Designing a small helical binder for plastocyanin

The target is plastocyanin from Sulfitobacter: MLSKFFLRAATTAAALTCIAGSASAETYRIIMLDYTFFPEISFVQPGDVVIFDNASGQSRDIKADDESWEVRDIGAGTEKSLTIVEGMPNKFISVVPSAGDPAADENGNIQVVGTLNFSVQN

The starting binder has 68 residues: SEEEEEALELIRKAYELFKEIVERYLRLIEENPDDEEIREMAYQVIYRLAREFLRFVARLLARAEAQQ

Backbone model:
Amino acid sequence: MLSKFFLRAATTAAALTCIAGSASAETYRIIMLDYTFFPEISFVQPGDVVIFDNASGQSRDIKADDESWEVRDIGAGTEKSLTIVEGMPNKFISVVPSAGDPAADENGNIQVVGTLNFSVQN
Amino acid sequence: SEEEEEALELIRKAYELFKEIVERYLRLIEENPDDEEIREMAYQVIYRLAREFLRFVARLLARAEAQQ
């Protein structure tokens, strides 16, 4: 009687633990062009890895909108990665020099915006 | 031209990425056949991604023409 109940309880706990522990890191790629990202929205979870693939003609930086993280010195034609962690903000930006463009800010820069969306299991 | 060949290579890279993401979300639907919320979300992601892909391709082609 007791061992049967214990086995059921252990099986249930193991099943729940396996489900919770079976989420594996996924790798997502974002292509950086001069004034856009592709995709512009990436659906990710903590533990995933995002690869920033710089297909623009110049070295680029990426930073969180709130500056809590950054990926610097992504050389032209190169890539760097970011591991997604709990608490990251939804938006990241790359600041691109674009003097003379009407959309440019007071320093002559355009902010290219991308999104990390955490609401979906990948 | 070399500019056109570079644009085509980037378009090909974007297409492979687009295809990979679409296949991932279609697989998510197949793995959760009774979950209508997952299906609706997956289609919205794919729809948005298709629009992004077409816009991205248009930007690459325009960039190639400007460099001639």

The site spans target strands bearing Tyr28, Arg29, Ile31, Ile41, Phe43 and Asp53, and loops bearing Leu33, Tyr35, Phe38, Pro39, Glu40 and Val120. Two binder helices lie against it. All structures and outcomes here are computed, with no measured affinities behind them. Mutations always belong to the binder, and each design is made from and compared with the working design, the best so far.

1. What happens with Arg24→Leu, Arg48→Ser, Leu60→Phe and Arg63→Ser? In order, the original residues hydrogen-bond to target Thr27 and Tyr28, rest on Ile41, rest on Leu33, and form a salt bridge with Asp34. Prediction: Affinity decreases sharply, and no reliable pose emerges. Losing several polar contacts may contribute, but the mutations cannot be judged separately.

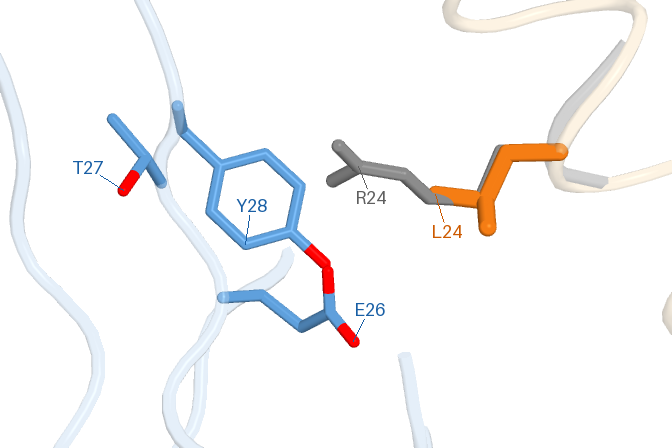
Arg24→Leu overlaid on the earlier pose near target Glu26, Thr27 and Tyr28, with the old side chain gray, the new one orange and target residues blue. These views use one predicted model apiece and draw its polar contacts as dashes; only those that persist from model to model count as bonds in the text.

2. How do Leu10→Phe, Arg24→His, Arg48→Phe and Glu52→Phe fare? Leu10 grazes target Ala55, while both arginines have their starting contacts. Glu52 lies against target Phe38, Pro39 and Glu40, hydrogen-bonding to the backbone of Glu40 despite their like charges. Prediction: This is a far poorer predicted binder, with no dependable placement. The added rings may fit badly or fail to replace the polar contacts.

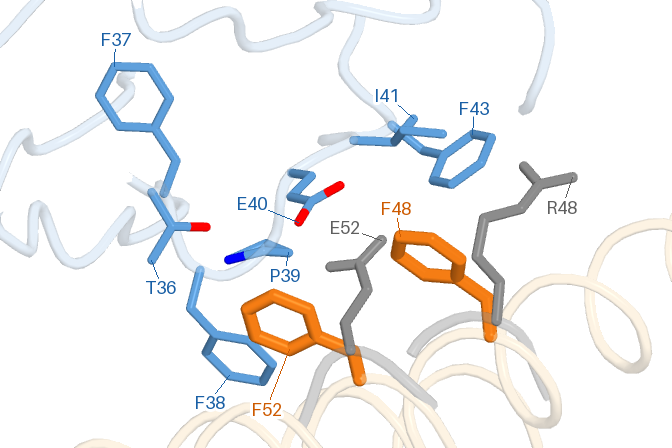
Glu52→Phe and Arg48→Phe overlaid on the earlier pose near target Phe38, Glu40 and Ile41.

3. What about Leu10→Phe, Tyr25→Leu, Arg48→Lys and Glu52→Pro? Tyr25 rests on target Phe43, and the others meet the target as just described. Prediction: Affinity falls steeply, and the pose is uncertain. Proline, which disrupts helices, is one plausible cause among the four.

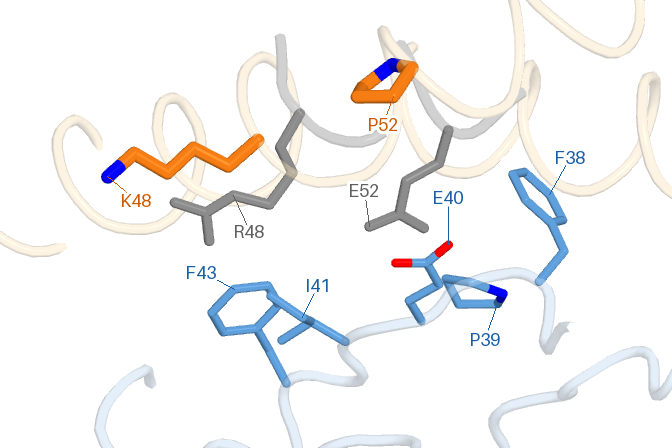
Glu52→Pro and Arg48→Lys overlaid on the earlier pose near target Phe38, Glu40 and Ile41.

4. What follows from Phe18→Tyr, Arg48→Tyr, Glu52→Asp and Arg63→Val? Phe18 only brushes target Phe38, and the other three have their starting contacts. Prediction: Affinity is about unchanged, and the working design stays. Tyr48 reaches target Ile41 and Phe43, Asp52 keeps the backbone hydrogen bond, and Val63 gives up the salt bridge. Gains and losses may cancel, but neither arginine seems indispensable.

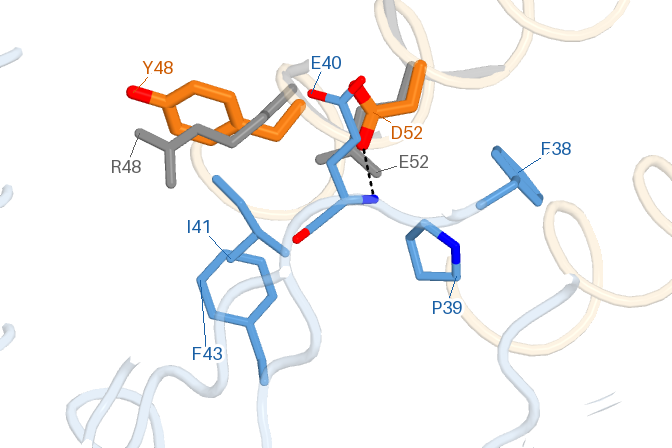
Glu52→Asp and Arg48→Tyr near target Phe38, Glu40, Ile41 and Phe43, with the old binder overlaid on the new pose.

5. What does Val45→Leu do? This valine on the second helix sits against target Phe43. Prediction: Affinity increases, and this becomes the working design. Leu45 touches the same ring, so the benefit probably comes from a snugger hydrophobic fit or leucine's greater preference for helices.

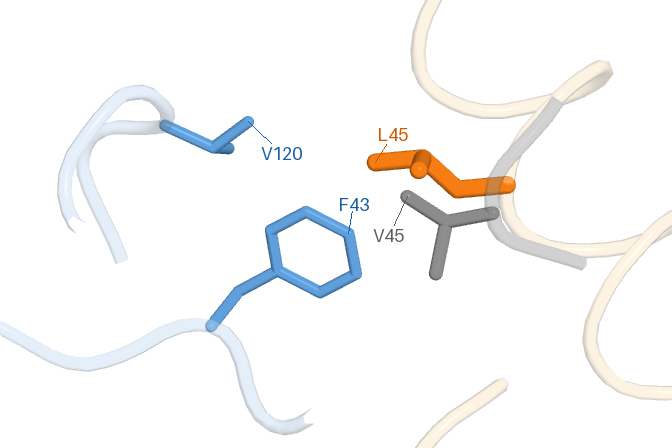
Val45→Leu beside target Phe43 and Val120.

6. How does Glu52→Ile fare alone? The glutamate touches target Phe38 and Glu40 and bonds to the latter's backbone. Prediction: The result is a much poorer predicted binder that finds no convincing pose. Isoleucine removes the like-charge pairing but has no side-chain group for hydrogen bonding. Since aspartate was tolerated, the polar contact appears to outweigh any repulsion.

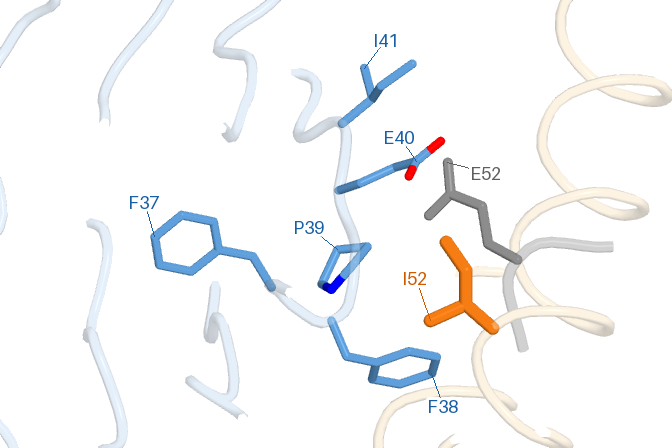
Glu52→Ile near target Phe38, Pro39 and Glu40.

7. What is the effect of Leu45→Thr? The leucine leans on target Phe43. Prediction: Affinity decreases greatly. Thr45 still meets the ring, while binder Arg59 loses contact with target Thr36. A short, polar, beta-branched side chain probably suits both the aromatic surface and the helix less well.

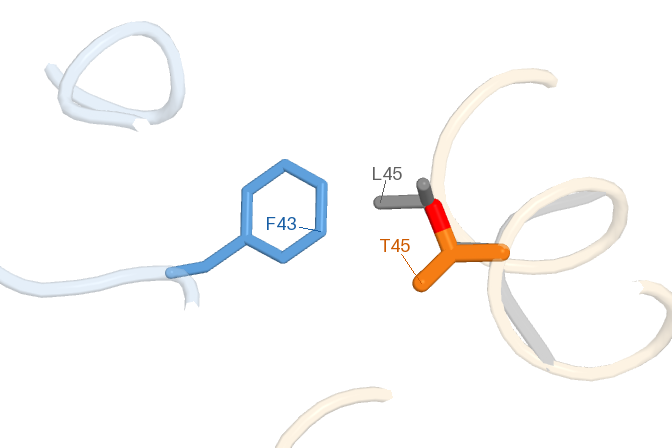
Leu45→Thr beside target Phe43, with the old binder overlaid on the new pose.

8. And Leu45→Asn, replacing the same contact with target Phe43? Prediction: Affinity decreases, though less than with threonine. Asn45 also reaches the ring, which suggests that nonpolar character matters beyond simply touching it. The contacts do not explain the gap between the two polar residues.

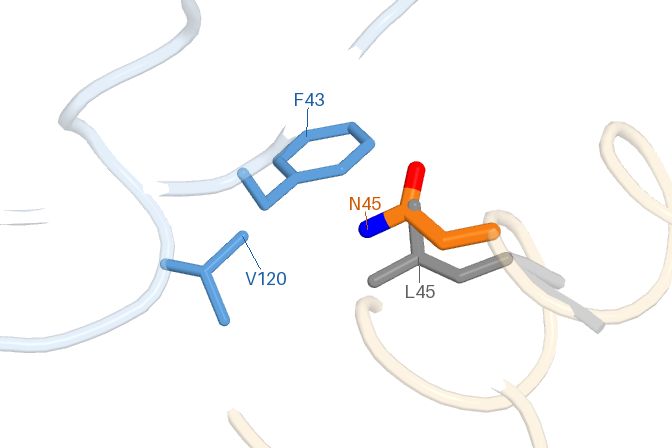
Leu45→Asn beside target Phe43 and Val120.

9. What comes of Leu28→Glu, Leu45→Met, Phe56→Tyr and Leu60→Thr? Leu28 skims target Val120 and Gln121, Leu45 meets Phe43, Phe56 covers Ile31, Leu33, Thr36 and Phe38, and Leu60 touches Leu33. Prediction: Affinity drops heavily, and the binder shifts. Met45 keeps its partner, but Tyr56 retains only target Leu33, which Thr60 hardly reaches. Thinner hydrophobic packing may be responsible, though no single mutation can be blamed.

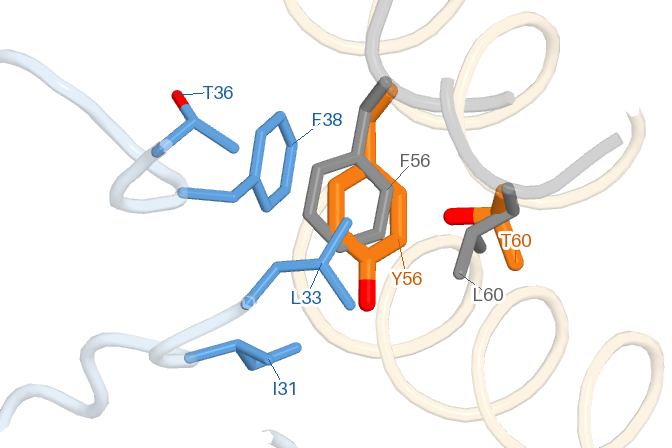
Phe56→Tyr and Leu60→Thr near target Ile31, Leu33, Thr36 and Phe38.

10. What does Leu17→Gly do? This first-helix leucine nestles against target Arg29, Ile31 and Phe38. Prediction: This is a far poorer predicted binder. Gly17 makes no lasting contact, and the salt bridge from binder Arg55 to target Glu40 also disappears. Glycine likely leaves a hollow in the interface and loosens the helix.

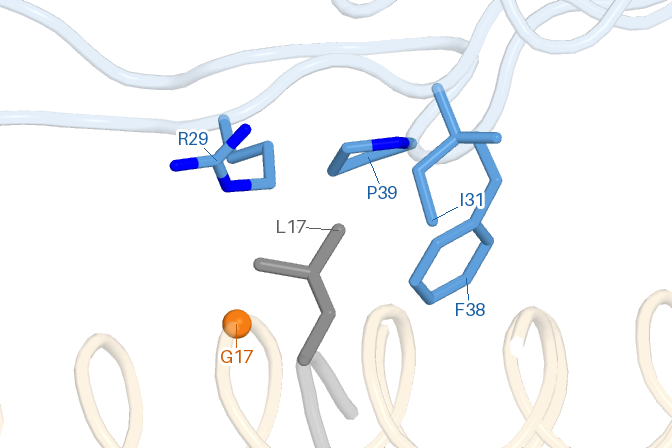
Leu17→Gly near target Arg29, Ile31, Phe38 and Pro39.

11. How does Arg24→Val fare? The arginine now forms a salt bridge with target Glu26, bonds to the backbone of Thr27 and lies on Tyr28. Prediction: A large decrease in affinity follows. The pose moves, and Val24 has no stable partner. Valine presumably lacks the reach and polar tip needed at this edge of the site.

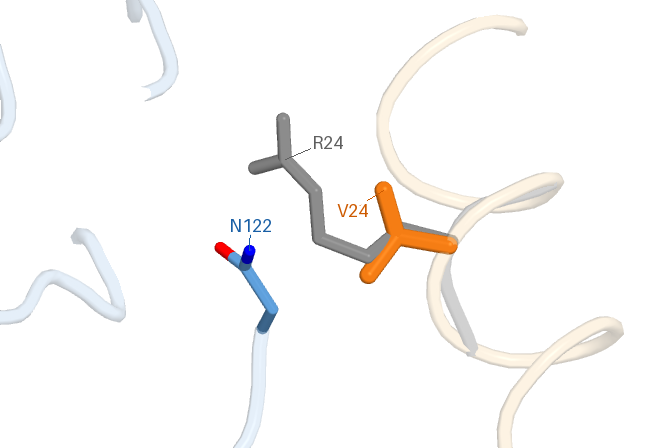
Arg24→Val with target Asn122, the old binder overlaid on the new pose.

12. What happens with Ala14→Val? The alanine touches only target Phe38. Prediction: This is a better predicted binder and becomes the working design. Val14 contacts target Ile31, Leu33 and Phe38, probably filling spare hydrophobic space. As the pose shifts, binder Leu10 reaches target Leu33 and binder Leu49 reaches target Pro39, although binder Arg24 loses its salt bridge and Phe56 some packing.

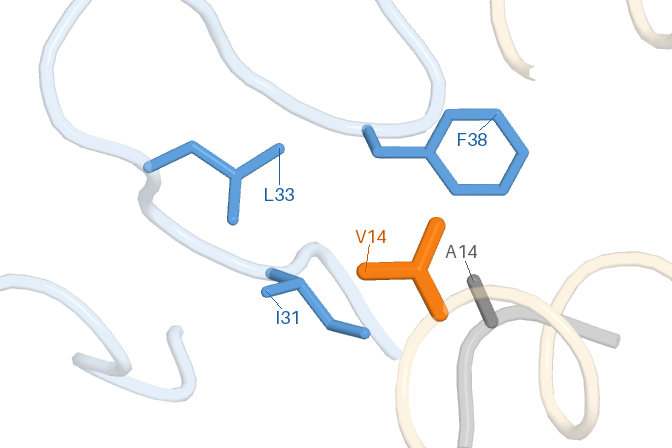
Ala14→Val beside target Ile31, Leu33 and Phe38.

13. What about Tyr25→Arg, Ile38→Ser, Met41→Leu and Leu60→Thr? Tyr25 now only grazes target Phe43, and the other three have no persistent target contact. Prediction: Affinity increases, and all four mutations enter the working design. Arg25 lies against target Phe43 and Leu41 against target Val120, while Ser38 and Thr60 stay clear. The added packing may explain the gain, but the credit cannot be divided.

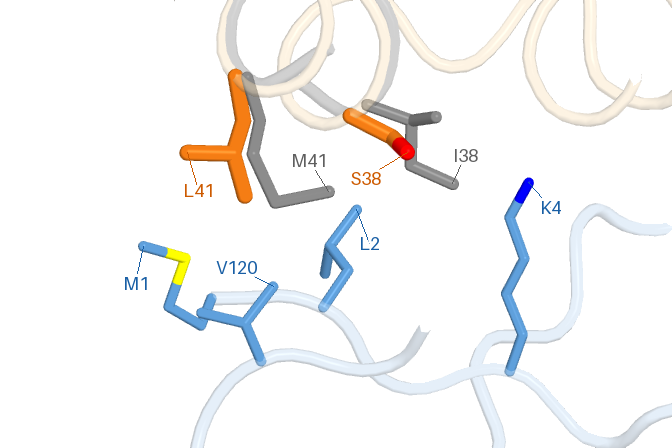
Met41→Leu and Ile38→Ser with target Met1, Leu2, Lys4 and Val120, the old binder overlaid on the new pose.

14. What follows from Leu17→Asn, Ser38→Val, Glu52→Gly and Ala64→Val? Leu17 sits on target Arg29, Ile31 and Phe38, Glu52 meets target Phe38 and Glu40, and the other two are off the interface. Prediction: Affinity decreases markedly. Asn17 gains a hydrogen bond to target Arg29's backbone but loses Phe38, and Gly52 forfeits the bond to target Glu40. Either loss could matter, given the earlier single mutations at these positions.

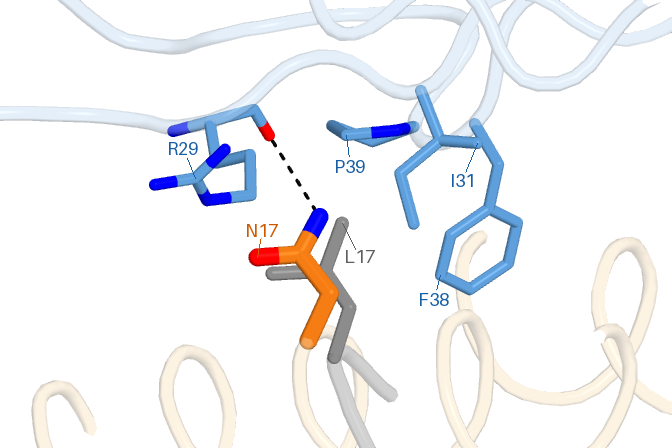
Leu17→Asn near target Arg29, Ile31, Phe38 and Pro39.

15. How do Arg24→Tyr, Glu31→Tyr, Ser38→Glu and Leu41→Ile fare? Arg24 rests on target Tyr28 and Leu41 on target Val120, while Glu31 and Ser38 lack regular partners. Prediction: The design is a much poorer predicted binder and cannot be placed reliably. This fits the other replacements of Arg24, although the remaining mutations may contribute.

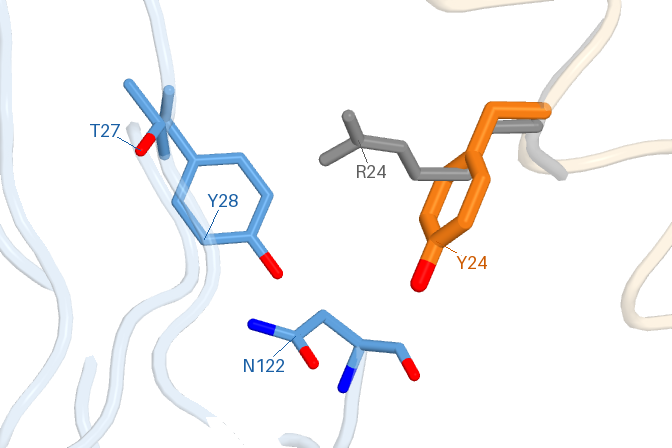
Arg24→Tyr overlaid on the earlier pose near target Thr27, Tyr28 and Asn122.

16. What does Tyr47→Gly do? This second-helix tyrosine has no sustained contact with the target. Prediction: Affinity holds about level, and the working design stays. Gly47 makes no contact either, which probably explains the tolerance.

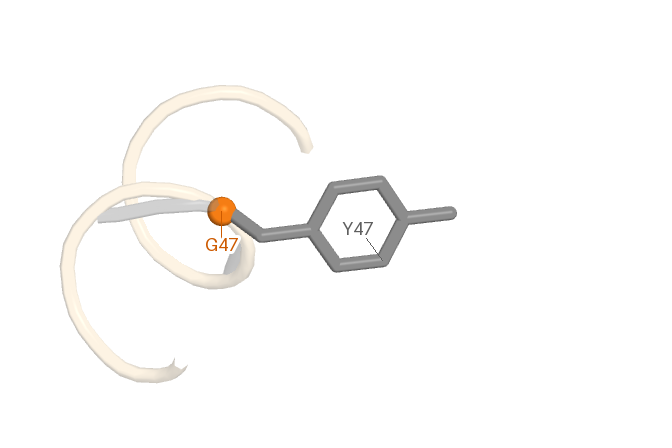
Tyr47→Gly, with no target residue close enough to be drawn.

17. What comes of Leu17→Phe, Phe18→Ile, Glu31→Asp and Glu52→Met? Leu17, Phe18 and Glu52 all touch target Phe38, with Leu17 also on Arg29 and Ile31 and Glu52 bonded to Glu40. Binder Glu31 makes no steady contact. Prediction: Affinity falls a long way, with no trustworthy pose. Crowding at position 17 or losing the acidic group at 52 could each account for it.

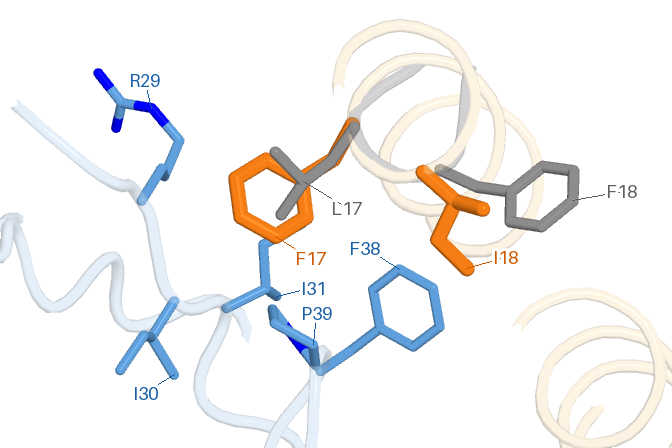
Leu17→Phe and Phe18→Ile overlaid on the earlier pose near target Arg29, Ile31 and Phe38.

The best overall is design 13, a far better predicted binder than the start, with a confidently modelled interface. It carries Ala14→Val, Tyr25→Arg, Ile38→Ser, Met41→Leu, Val45→Leu and Leu60→Thr.

Its sequence is: SEEEEEALELIRKVYELFKEIVERRLRLIEENPDDEESRELAYQLIYRLAREFLRFVARTLARAEAQQ

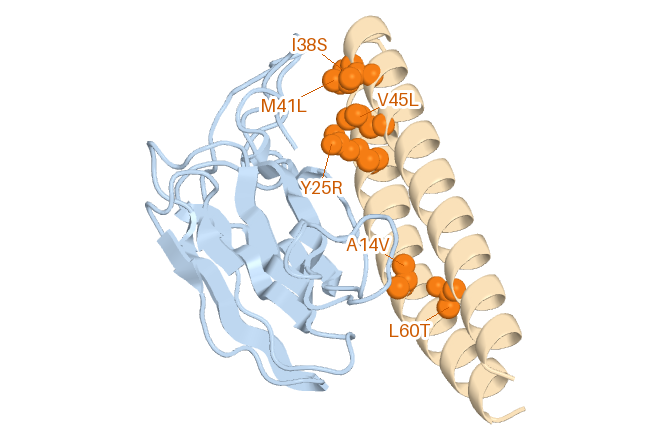
The final complex, with the target pale blue, the binder pale orange and side chains that differ from the start as orange spheres.

The predictions favor close hydrophobic coverage of target Ile31, Leu33 and Phe38. Binder Val14 and Leu17 have the clearest support here, and Leu10, Phe18, Leu49, Phe53 and Phe56 complete the modelled patch. Against target Phe43, they favor leucine at binder position 45. Arg25 on that ring and Leu41 on target Val120 are supported only as part of a group.

They also favor keeping binder Arg24 beside target Tyr28, and an acidic residue at binder position 52 where the hydrogen bond to target Glu40's backbone forms. The changes to avoid are stripping away the side chain at 17, putting a polar residue at 45, shortening Arg24 to valine, and making position 52 nonpolar merely to remove a like-charge pair.